An arginine stands out on today's target, a positive charge on a helical surface that it shares with phenylalanine, isoleucine and leucine. It belongs to a ribosomal L7Ae/L30e/S12e/Gadd45 family protein from Eubacteriales, and our binder is an antibody Fv. Every structure and every effect on binding that I describe is a computer prediction, with no laboratory measurement behind it.

Here is the target: MLETLQEKPLKVGMKQVQRAVENGETSEVYLAEDADDFILHRLLELCKQRNIAAIKVPTMKELGQACGIDVGAAVACVVREN

And here is the starting antibody: VH: EVQLVESGGGLVQPKGSLKLSCAASGFTFSDYPMNWVRQAPGKGLEWVARIFDKFFDYATYYADSVKDRFTISRDDSQSMLYLQMNNLKTEDTAMYYCVRDYDDIGGGDLGSYFAYWGQGTLVTVSA VL: DIQMTQSTSSLSASLGDRVTISCRASQDISNFLNWYQQKPDGTVKVLIYYANKLQSGVPSRFSGSGSGTDYSLTISNLEQEDIATYFCQQARSMRFTFGGGTKLEIK

Backbone model:
């Protein structure tokens, strides 16, 4: 799943993922397990409420690398295709 | 054109109270966590408090040195950040800065660094 | 809380020198470390984020390095405008902490 993530339309970062979830633009969200517990719990709650798949990744470094960025990422999402 | 303008600093006696304000412009204020950072005269920088945006239920975090005495709050409709400071001590004497986290659309979430700083407002706590 | 230590509180160097400022964390911060410059007028700006990423608009003579608990800011080819105090700051925890600062003077 992570190895194919860069092949999908992505949004990376707390603000982009938040907006995508609020606008109904995402089908799945990736969360780094070493991110802040409060951030993780809030996002997991939102995913549950919206029936969006929440996929856990061990570290922010790994999630950032899977998304093709130079920094770690706490969260990313796959954007629904047009 | 991000601008952060602090006000409300001044001279106050120990055990007194003071409320700081920060007027924000040039960005969508309601989208960003906001912080206060202070610097005592001749000393280093100290993070004081953080308030999240509405998505995170306006959650707040405080440095141990100010917990239970200071209250961070915000008014998204007016783009204002506040710091209510109670039971002030001489150790609270400092320049207080309003700061915004960096969040670049398309960038990583771990840009929790203070990219935008106000000019500061001076608080002096003296008997 | 994570303690950040800058063991050198002040430094004096000549124009054109290469200067290294050190910062140590009390625990592993996994490169969640930022560097700030505070000019004598009090103006603060970020130079480096995520240990080694250069903020937009910052001259390339500034660079960051390190991992784990030990980090460094290097200024090559020192210029007059680099007179400032430099602070490291960890962002591993949302209870952010700064180092004590290193004041740089040019002589």
């Amino acid at each position: 799943m992570l190895e194919t993530l860069q092949e999908k339309p992505l949004k990376v970062g707390m603000k982009q993922v938040q907006r995508a979830v609020e606008n109904g633009e995402t089908s799945e969200v990736y969360l780094a397990e070493d991110a802040d517990d409060f951030i993780l719990h809030r996002l997991l709650e939102l995913c549950k409420q919206r029936n969006i798949a929440a996929i856990k990744v061990p570290t922010m470094k790994e999630l950032g690398q899977a998304c093709g960025i130079d920094v770690g990422a706490a969260v990313a999402c796959v954007v629904r295709e047009n | 054109e991000v601008q952060l303008v602090e006000s409300g600093g001044g001279l106050v006696q120990p055990k007194g109270s003071l409320k700081l304000s920060c007027a924000a412009s040039g960005f969508t204020f309601s989208d960003y966590p906001m912080n206060w950072v202070r610097q005592a005269p001749g000393k280093g920088l100290e993070w004081v408090a953080r308030i999240f945006d509405k998505f995170f239920d306006y959650a707040t975090y405080y440095a141990d040195s100010v917990k239970d005495r200071f209250t961070i709050s915000r008014d998204d409709s007016q783009s204002m950040l506040y710091l209510q400071m109670n039971n002030l001590k001489t150790e609270d004497t400092a320049m207080y800065y309003c700061v915004r986290d960096y969040d670049d659309i398309g960038g990583g979430d771990l840009g929790s660094y203070f990219a935008y700083w106000g000019q500061g407002t001076l608080v002096t706590v003296s008997a | 809380d994570i303690q950040m230590t800058q063991s050198t509180s002040s430094l004096s160097a000549s124009l054109g020198d290469r200067v290294t400022i050190s910062c140590r964390a009390s625990q592993d911060i996994s490169n969640f470390l930022n560097w700030y410059q505070q000019k004598p007028d009090g103006t603060v700006k970020v130079l480096i984020y995520y240990a080694n990423k250069l903020q937009s608009g910052v001259p390339s003579r500034f660079s960051g390095s390190g991992s784990g608990t030990d980090y460094s800011l290097t200024i090559s080819n020192l210029e007059q405008e680099d007179i400032a105090t430099y602070f490291c700051q960890q962002a591993r925890s949302m209870r952010f902490t700064f180092g004590g600062g290193t004041k740089l003077e040019i002589k």

I mark heavy-chain residues H: and light-chain residues L:, numbering sequentially along each chain. Residues without a prefix are the target's.

Our arginine is Arg42. At the start, CDR-H2 meets it with a salt bridge from H:Asp57, while H:Phe55 and H:Phe56 cover its hydrophobic neighbours. H:Asp53 and H:Asp31 pair with Lys15 and Arg19, and CDR-H3 and the light chain reach the stretch around Val71. This is our working design until a trial beats it.

Trial 1 changes H:Tyr102 to Trp, H:Leu110 to Thr and L:Phe32 to Leu, and predicted binding is stronger. The tryptophan grazes Lys15, where tyrosine had no stable contact. H:Thr110 trades a faint touch on Ala73 and Ala74 for packing against Val71, while L:Leu32 loosens the contact with Met60. Nearby, H:Asp109 gains hydrogen bonds to the backbone of Gly72, Ala74 and Val75. Perhaps the smaller threonine lets CDR-H3 settle, but we cannot divide the credit. All three changes carry forward.

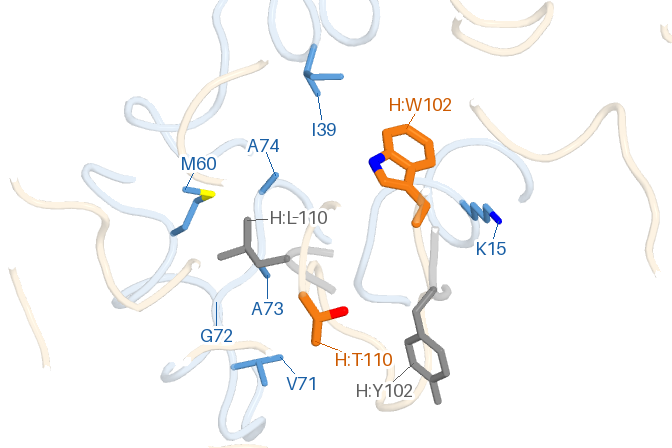
H:Leu110 to Thr and H:Tyr102 to Trp, with old side chains gray, new ones orange, and target residues including Lys15 and Val71 blue. Each close-up shows one of several predicted models, with close polar atoms joined by dashes; the description keeps to bonds found in a majority of the models.

In trial 2, changing H:Phe52 to Arg makes the design far less likely to bind, by the model. The ring only brushes Phe38 and Ile39, yet with arginine there the antibody has no reliable placement. I suspect a positive charge sits badly beside those hydrophobic residues and Arg42. We keep the phenylalanine.

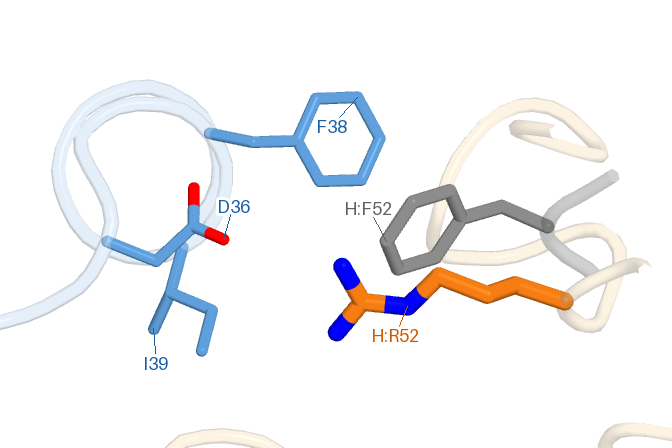
H:Phe52 to Arg, beside Asp36, Phe38 and Ile39.

Trial 3 takes H:Phe55 to Leu, H:Phe56 to Trp and H:Asp104 to Val, and is predicted to bind much worse. In the working design, H:Phe55 lies against Gln18, Arg42, Leu43 and Leu46; H:Phe56 against Met14, Phe38, Ile39 and Arg42; and H:Asp104 against Lys15. The variant's pose is too uncertain to interpret. Reshaping both rings may spoil their fit, and we keep none of this.

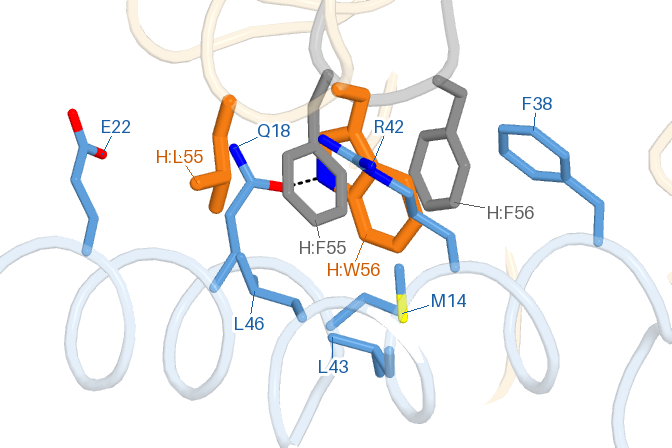
H:Phe55 to Leu and H:Phe56 to Trp, with Met14, Phe38, Arg42 and Leu46.

With trial 4, H:Tyr32 to Asn, H:Asp109 to Asn and L:Lys53 to Arg, the modelled interface deteriorates. H:Asn32 scarcely reaches Lys15, where the tyrosine rested. H:Asn109 gives up the aspartate's hydrogen bonds to the target backbone and merely grazes Ile39. L:Arg53 holds on to Val71 but loses the salt bridge to Asp70, so preserving a charge need not preserve its pairing. Any of these losses could matter, and the working design stands.

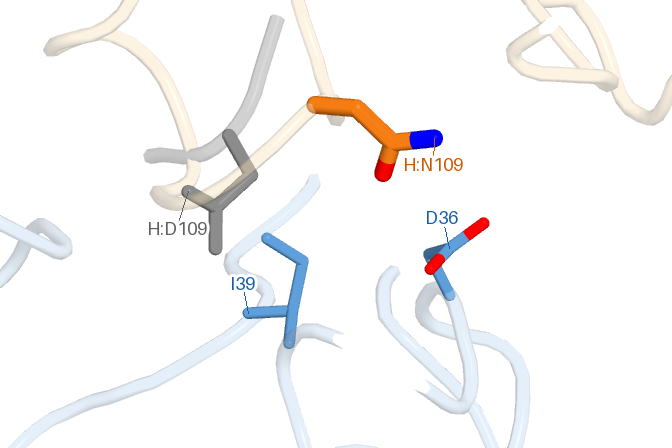
H:Asp109 to Asn near Asp36 and Ile39, with the old binder overlaid on the new pose.

Trial 5 combines H:Asp31 to Asn, H:Phe55 to Ser and H:Phe56 to Met. Predicted binding is far weaker, with no trustworthy pose. These changes remove the charge that pairs with Arg19 and both rings around Arg42. Losing so much hydrophobic cover is a plausible cause, though not an isolated one, and we drop the set.

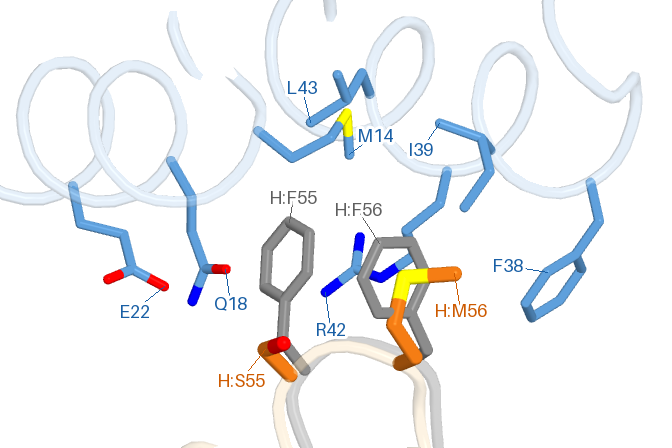
H:Phe55 to Ser and H:Phe56 to Met, superimposed on the earlier pose, with Met14, Phe38, Arg42 and Leu43.

Trial 6 changes only H:Phe55 to Asn, which is predicted to impair binding severely. The phenylalanine packs across the helices and hydrogen-bonds to Arg42 through its backbone; with asparagine, no convincing complex forms. Here we can blame a single position. A small polar amide is probably a poor partner for Leu43 and Leu46, so the ring stays.

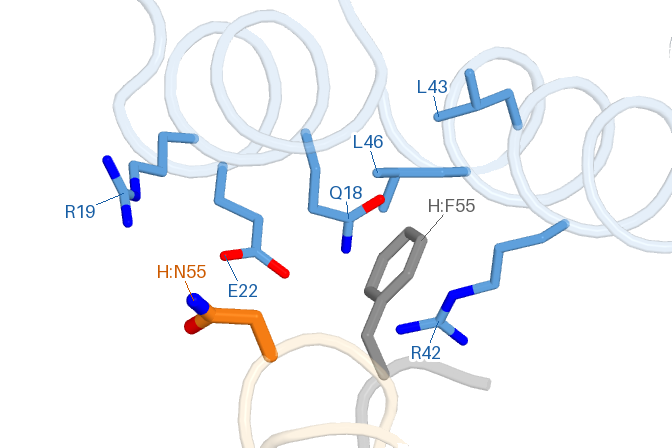
H:Phe55 to Asn, among Gln18, Arg42, Leu43 and Leu46.

In trial 7, H:Gly107 to Trp leaves predicted binding about the same. The glycine's backbone hydrogen bond to Gly13 disappears, tryptophan finds no lasting partner, and H:Asp109 loses its bonds to Met14 and Gly72. The contacts don't explain why this costs so little. With nothing gained, we keep glycine.

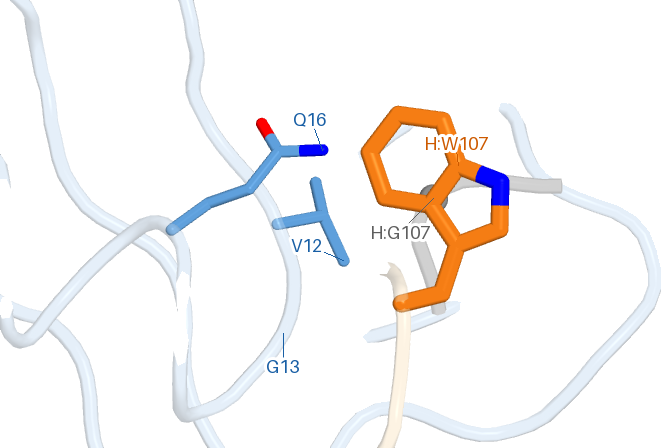
H:Gly107 to Trp, with Val12, Gly13 and Gln16.

Trial 8 brings H:Phe52 to Ile, H:Gly106 to Lys and L:Tyr50 to Phe, and the variant is predicted to bind far worse. Beforehand, H:Phe52 skims Phe38 and Ile39, H:Gly106 skims Ile69, and L:Tyr50 rests on Val71 while hydrogen-bonding to the Gly72 backbone. Afterwards there is no dependable pose to show which change does the harm. We discard all three.

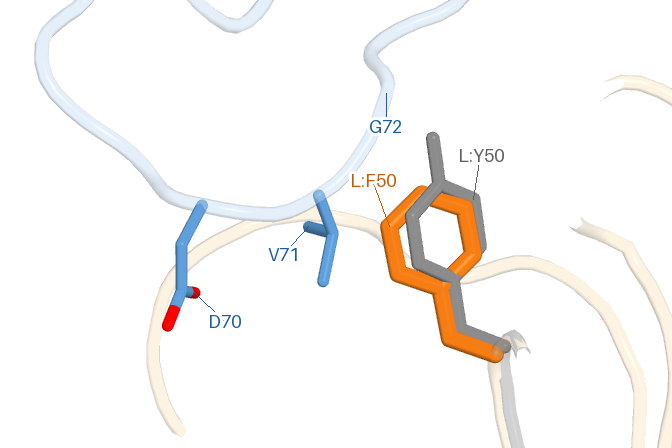
L:Tyr50 to Phe, superimposed on the earlier pose, with Asp70, Val71 and Gly72.

For trial 9 the change is H:Ala59 to Pro, and predicted binding is weaker. Either residue packs against Phe38, but with proline H:Phe55 loses its hold on Arg42 and H:Phe56 leaves Phe38. Proline restricts the backbone, so it may be displacing the rings from a few residues away. Alanine remains.

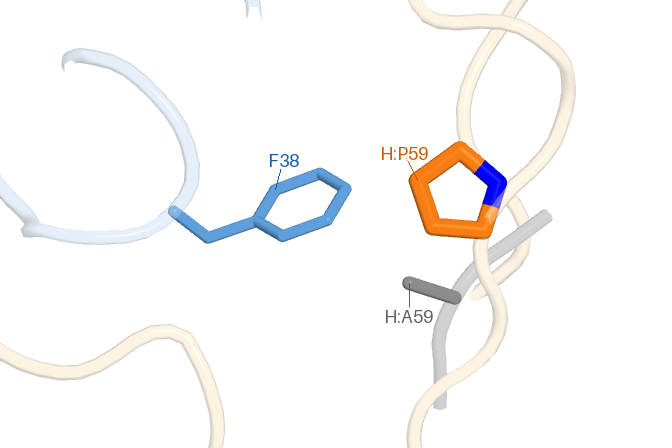
H:Ala59 to Pro, next to Phe38.

Trial 10 changes H:Asp31 to Glu, H:Gly107 to Val and H:Gly108 to Ala, and predicted binding is essentially unchanged. Glutamate preserves the Arg19 salt bridge and adds a backbone hydrogen bond to Lys15. Valine loses the bond to Gly13 and grazes Val71, while alanine, like the glycine before it, touches only lightly. H:Asp109 again sheds hydrogen bonds, suggesting that this network is dispensable. The working design stays put.

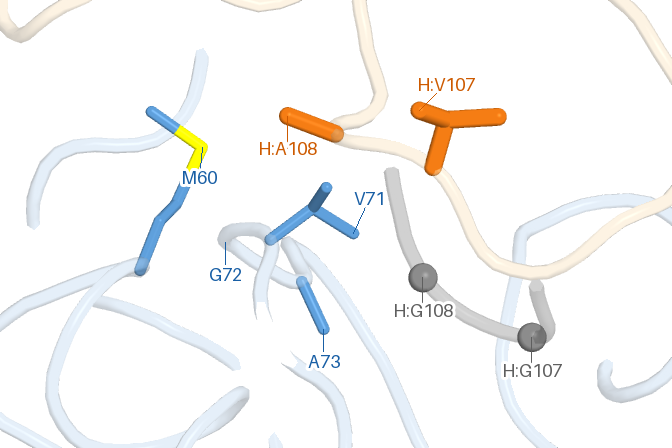
H:Gly107 to Val and H:Gly108 to Ala near Val71, Gly72 and Ala73, with the old binder overlaid on the new pose.

Trial 11, with H:Phe56 to Leu, H:Ala59 to Gly and L:Lys53 to Val, is less likely to bind, by the model. Leucine retains Met14 and Arg42 but misses Phe38 and Ile39. Glycine also lets go of Phe38, and valine reaches neither Asp70 nor Val71. H:Tyr61 picks up Phe38, apparently too little compensation for the shortened side chains. We set these aside.

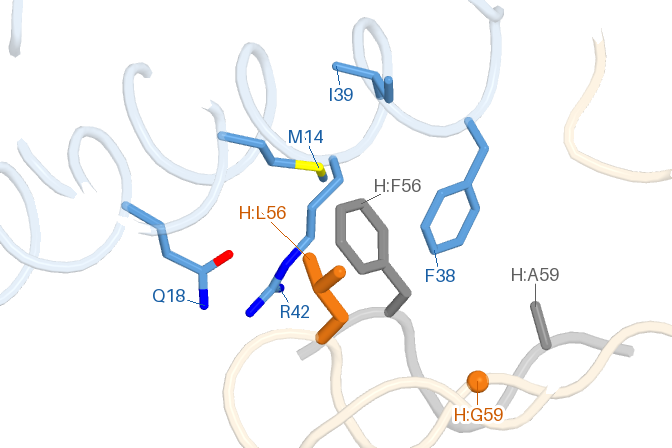
H:Phe56 to Leu and H:Ala59 to Gly, with Met14, Phe38, Ile39 and Arg42.

Trial 12 takes H:Phe52 to Asp, H:Phe55 to Ile and L:Tyr50 to Val, and the modelled interface deteriorates. In a shifted pose, the aspartate contacts Phe38 and forms a salt bridge with Arg42. But isoleucine sits on Gln18 and Glu22, away from the leucines, H:Phe56 loses Phe38 and Ile39, and valine loses the tyrosine's contacts. A new charge pair does not seem to repay that packing, so nothing carries forward.

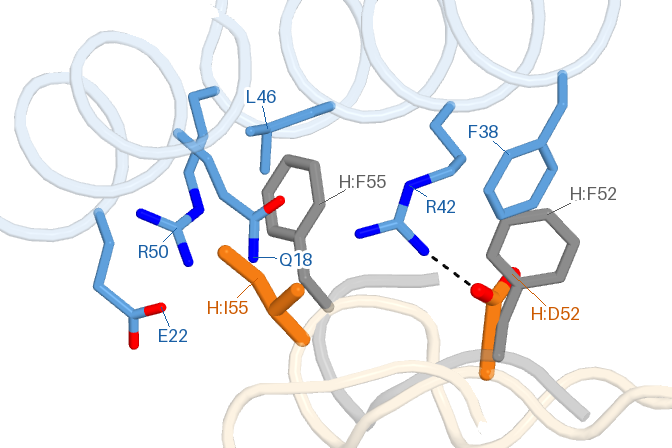
H:Phe52 to Asp and H:Phe55 to Ile near Gln18, Glu22, Phe38 and Arg42, with the old binder overlaid on the new pose.

In trial 13, H:Pro33 to Ser, H:Gly106 to Ser and H:Asp109 to Gln are together predicted to improve binding. Neither residue at H:33 has a stable target contact, and H:Ser106 loses a faint touch on Ile69. Glutamine exchanges the aspartate's hydrogen bonds for glancing contacts with Gly13, Val71 and Gly72. These contacts don't account for the gain. All three changes join the working design.

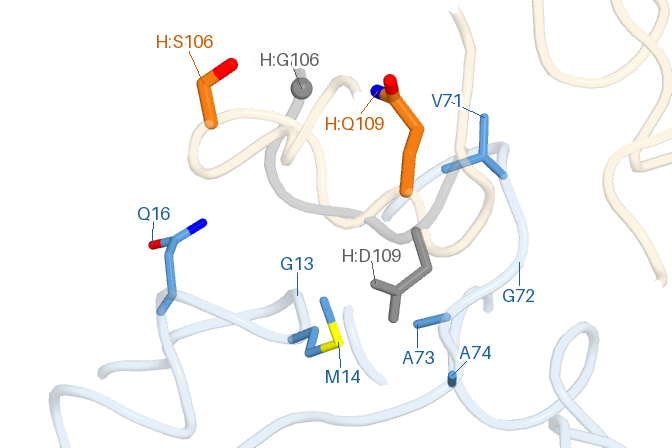
H:Asp109 to Gln and H:Gly106 to Ser, with Gly13, Val71, Gly72 and Ala74.

Trial 14 changes H:Phe55 to Leu, H:Phe56 to Leu and H:Ala59 to Tyr, and is predicted to bind worse. H:Leu55 keeps its backbone bond to Arg42 but leaves Leu43 and Leu46 for Lys15 and Arg19. H:Leu56 misses Phe38 and Ile39, while tyrosine contacts Phe38 as alanine did. Elsewhere, H:Asp57 gains a salt bridge to Arg42 and H:Asp31 loses its own to Arg19. Hydrophobicity alone seems insufficient here, and we reject the set.

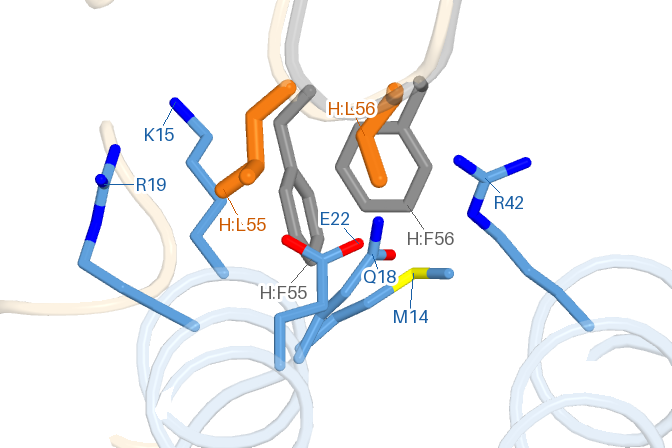
H:Phe55 to Leu and H:Phe56 to Leu near Met14, Lys15, Arg19 and Arg42, with the old binder overlaid on the new pose.

Trial 15 changes L:Tyr50 to Asp, and the modelled interface improves. Aspartate still meets Val71 but gives up the tyrosine's contacts with Gly72. The pose shifts: H:Phe52 now packs against Ile39 and H:Tyr61 hydrogen-bonds to Asp36, while L:Lys53 loses its packing on Asp70 and Val71. My inference is that this short, charged residue lets the whole antibody reseat. We keep it.

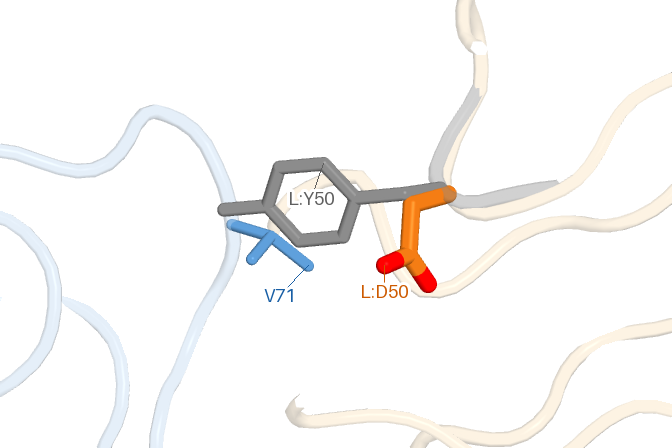
L:Tyr50 to Asp beside Val71, with the old binder overlaid on the new pose.

Trial 15 gives us the best design overall, predicted to bind far better than the start, with a confidently modelled interface. It carries H:Pro33 to Ser, H:Tyr102 to Trp, H:Gly106 to Ser, H:Asp109 to Gln, H:Leu110 to Thr, L:Phe32 to Leu and L:Tyr50 to Asp.

Here is its sequence: VH: EVQLVESGGGLVQPKGSLKLSCAASGFTFSDYSMNWVRQAPGKGLEWVARIFDKFFDYATYYADSVKDRFTISRDDSQSMLYLQMNNLKTEDTAMYYCVRDWDDISGGQTGSYFAYWGQGTLVTVSA VL: DIQMTQSTSSLSASLGDRVTISCRASQDISNLLNWYQQKPDGTVKVLIYDANKLQSGVPSRFSGSGSGTDYSLTISNLEQEDIATYFCQQARSMRFTFGGGTKLEIK

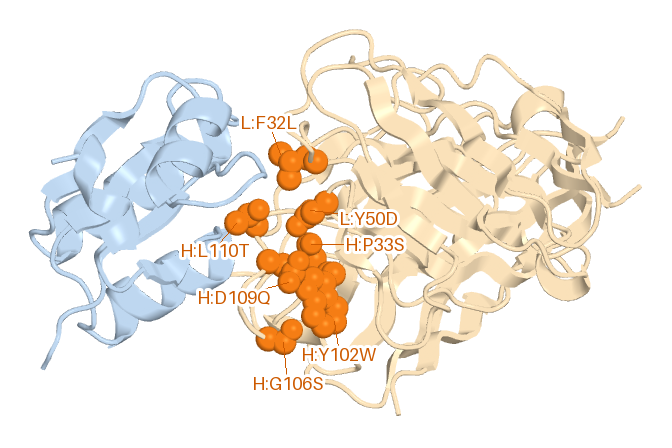
The whole final complex, with the target pale blue, the binder pale orange, and side chains that differ from the start as orange spheres.

So what does this target want? The predictions favor phenylalanines around Arg42: H:Phe55 over Leu43 and Leu46, and H:Phe52 and H:Phe56 against Ile39, with H:Ala59 beside Phe38. The case for H:Phe56 is less direct, since it never changes alone. Around that core, the best model is largely polar. H:Asp53 pairs with Lys15, H:Asp104 hydrogen-bonds to the backbone from Met14 to Gln16, and L:Asp28, L:Lys53 and L:Arg92 meet Lys61, Asp70 and Asp34, respectively. Beside Val71, the predictions prefer aspartate to tyrosine at L:50.

They argue against arginine at H:52, proline at H:59, and smaller or polar replacements for the rings at H:55 and H:56. And they give little reason to protect every hydrogen bond from H:107 to H:109, where designs can lose such bonds and still be predicted to bind as well or better.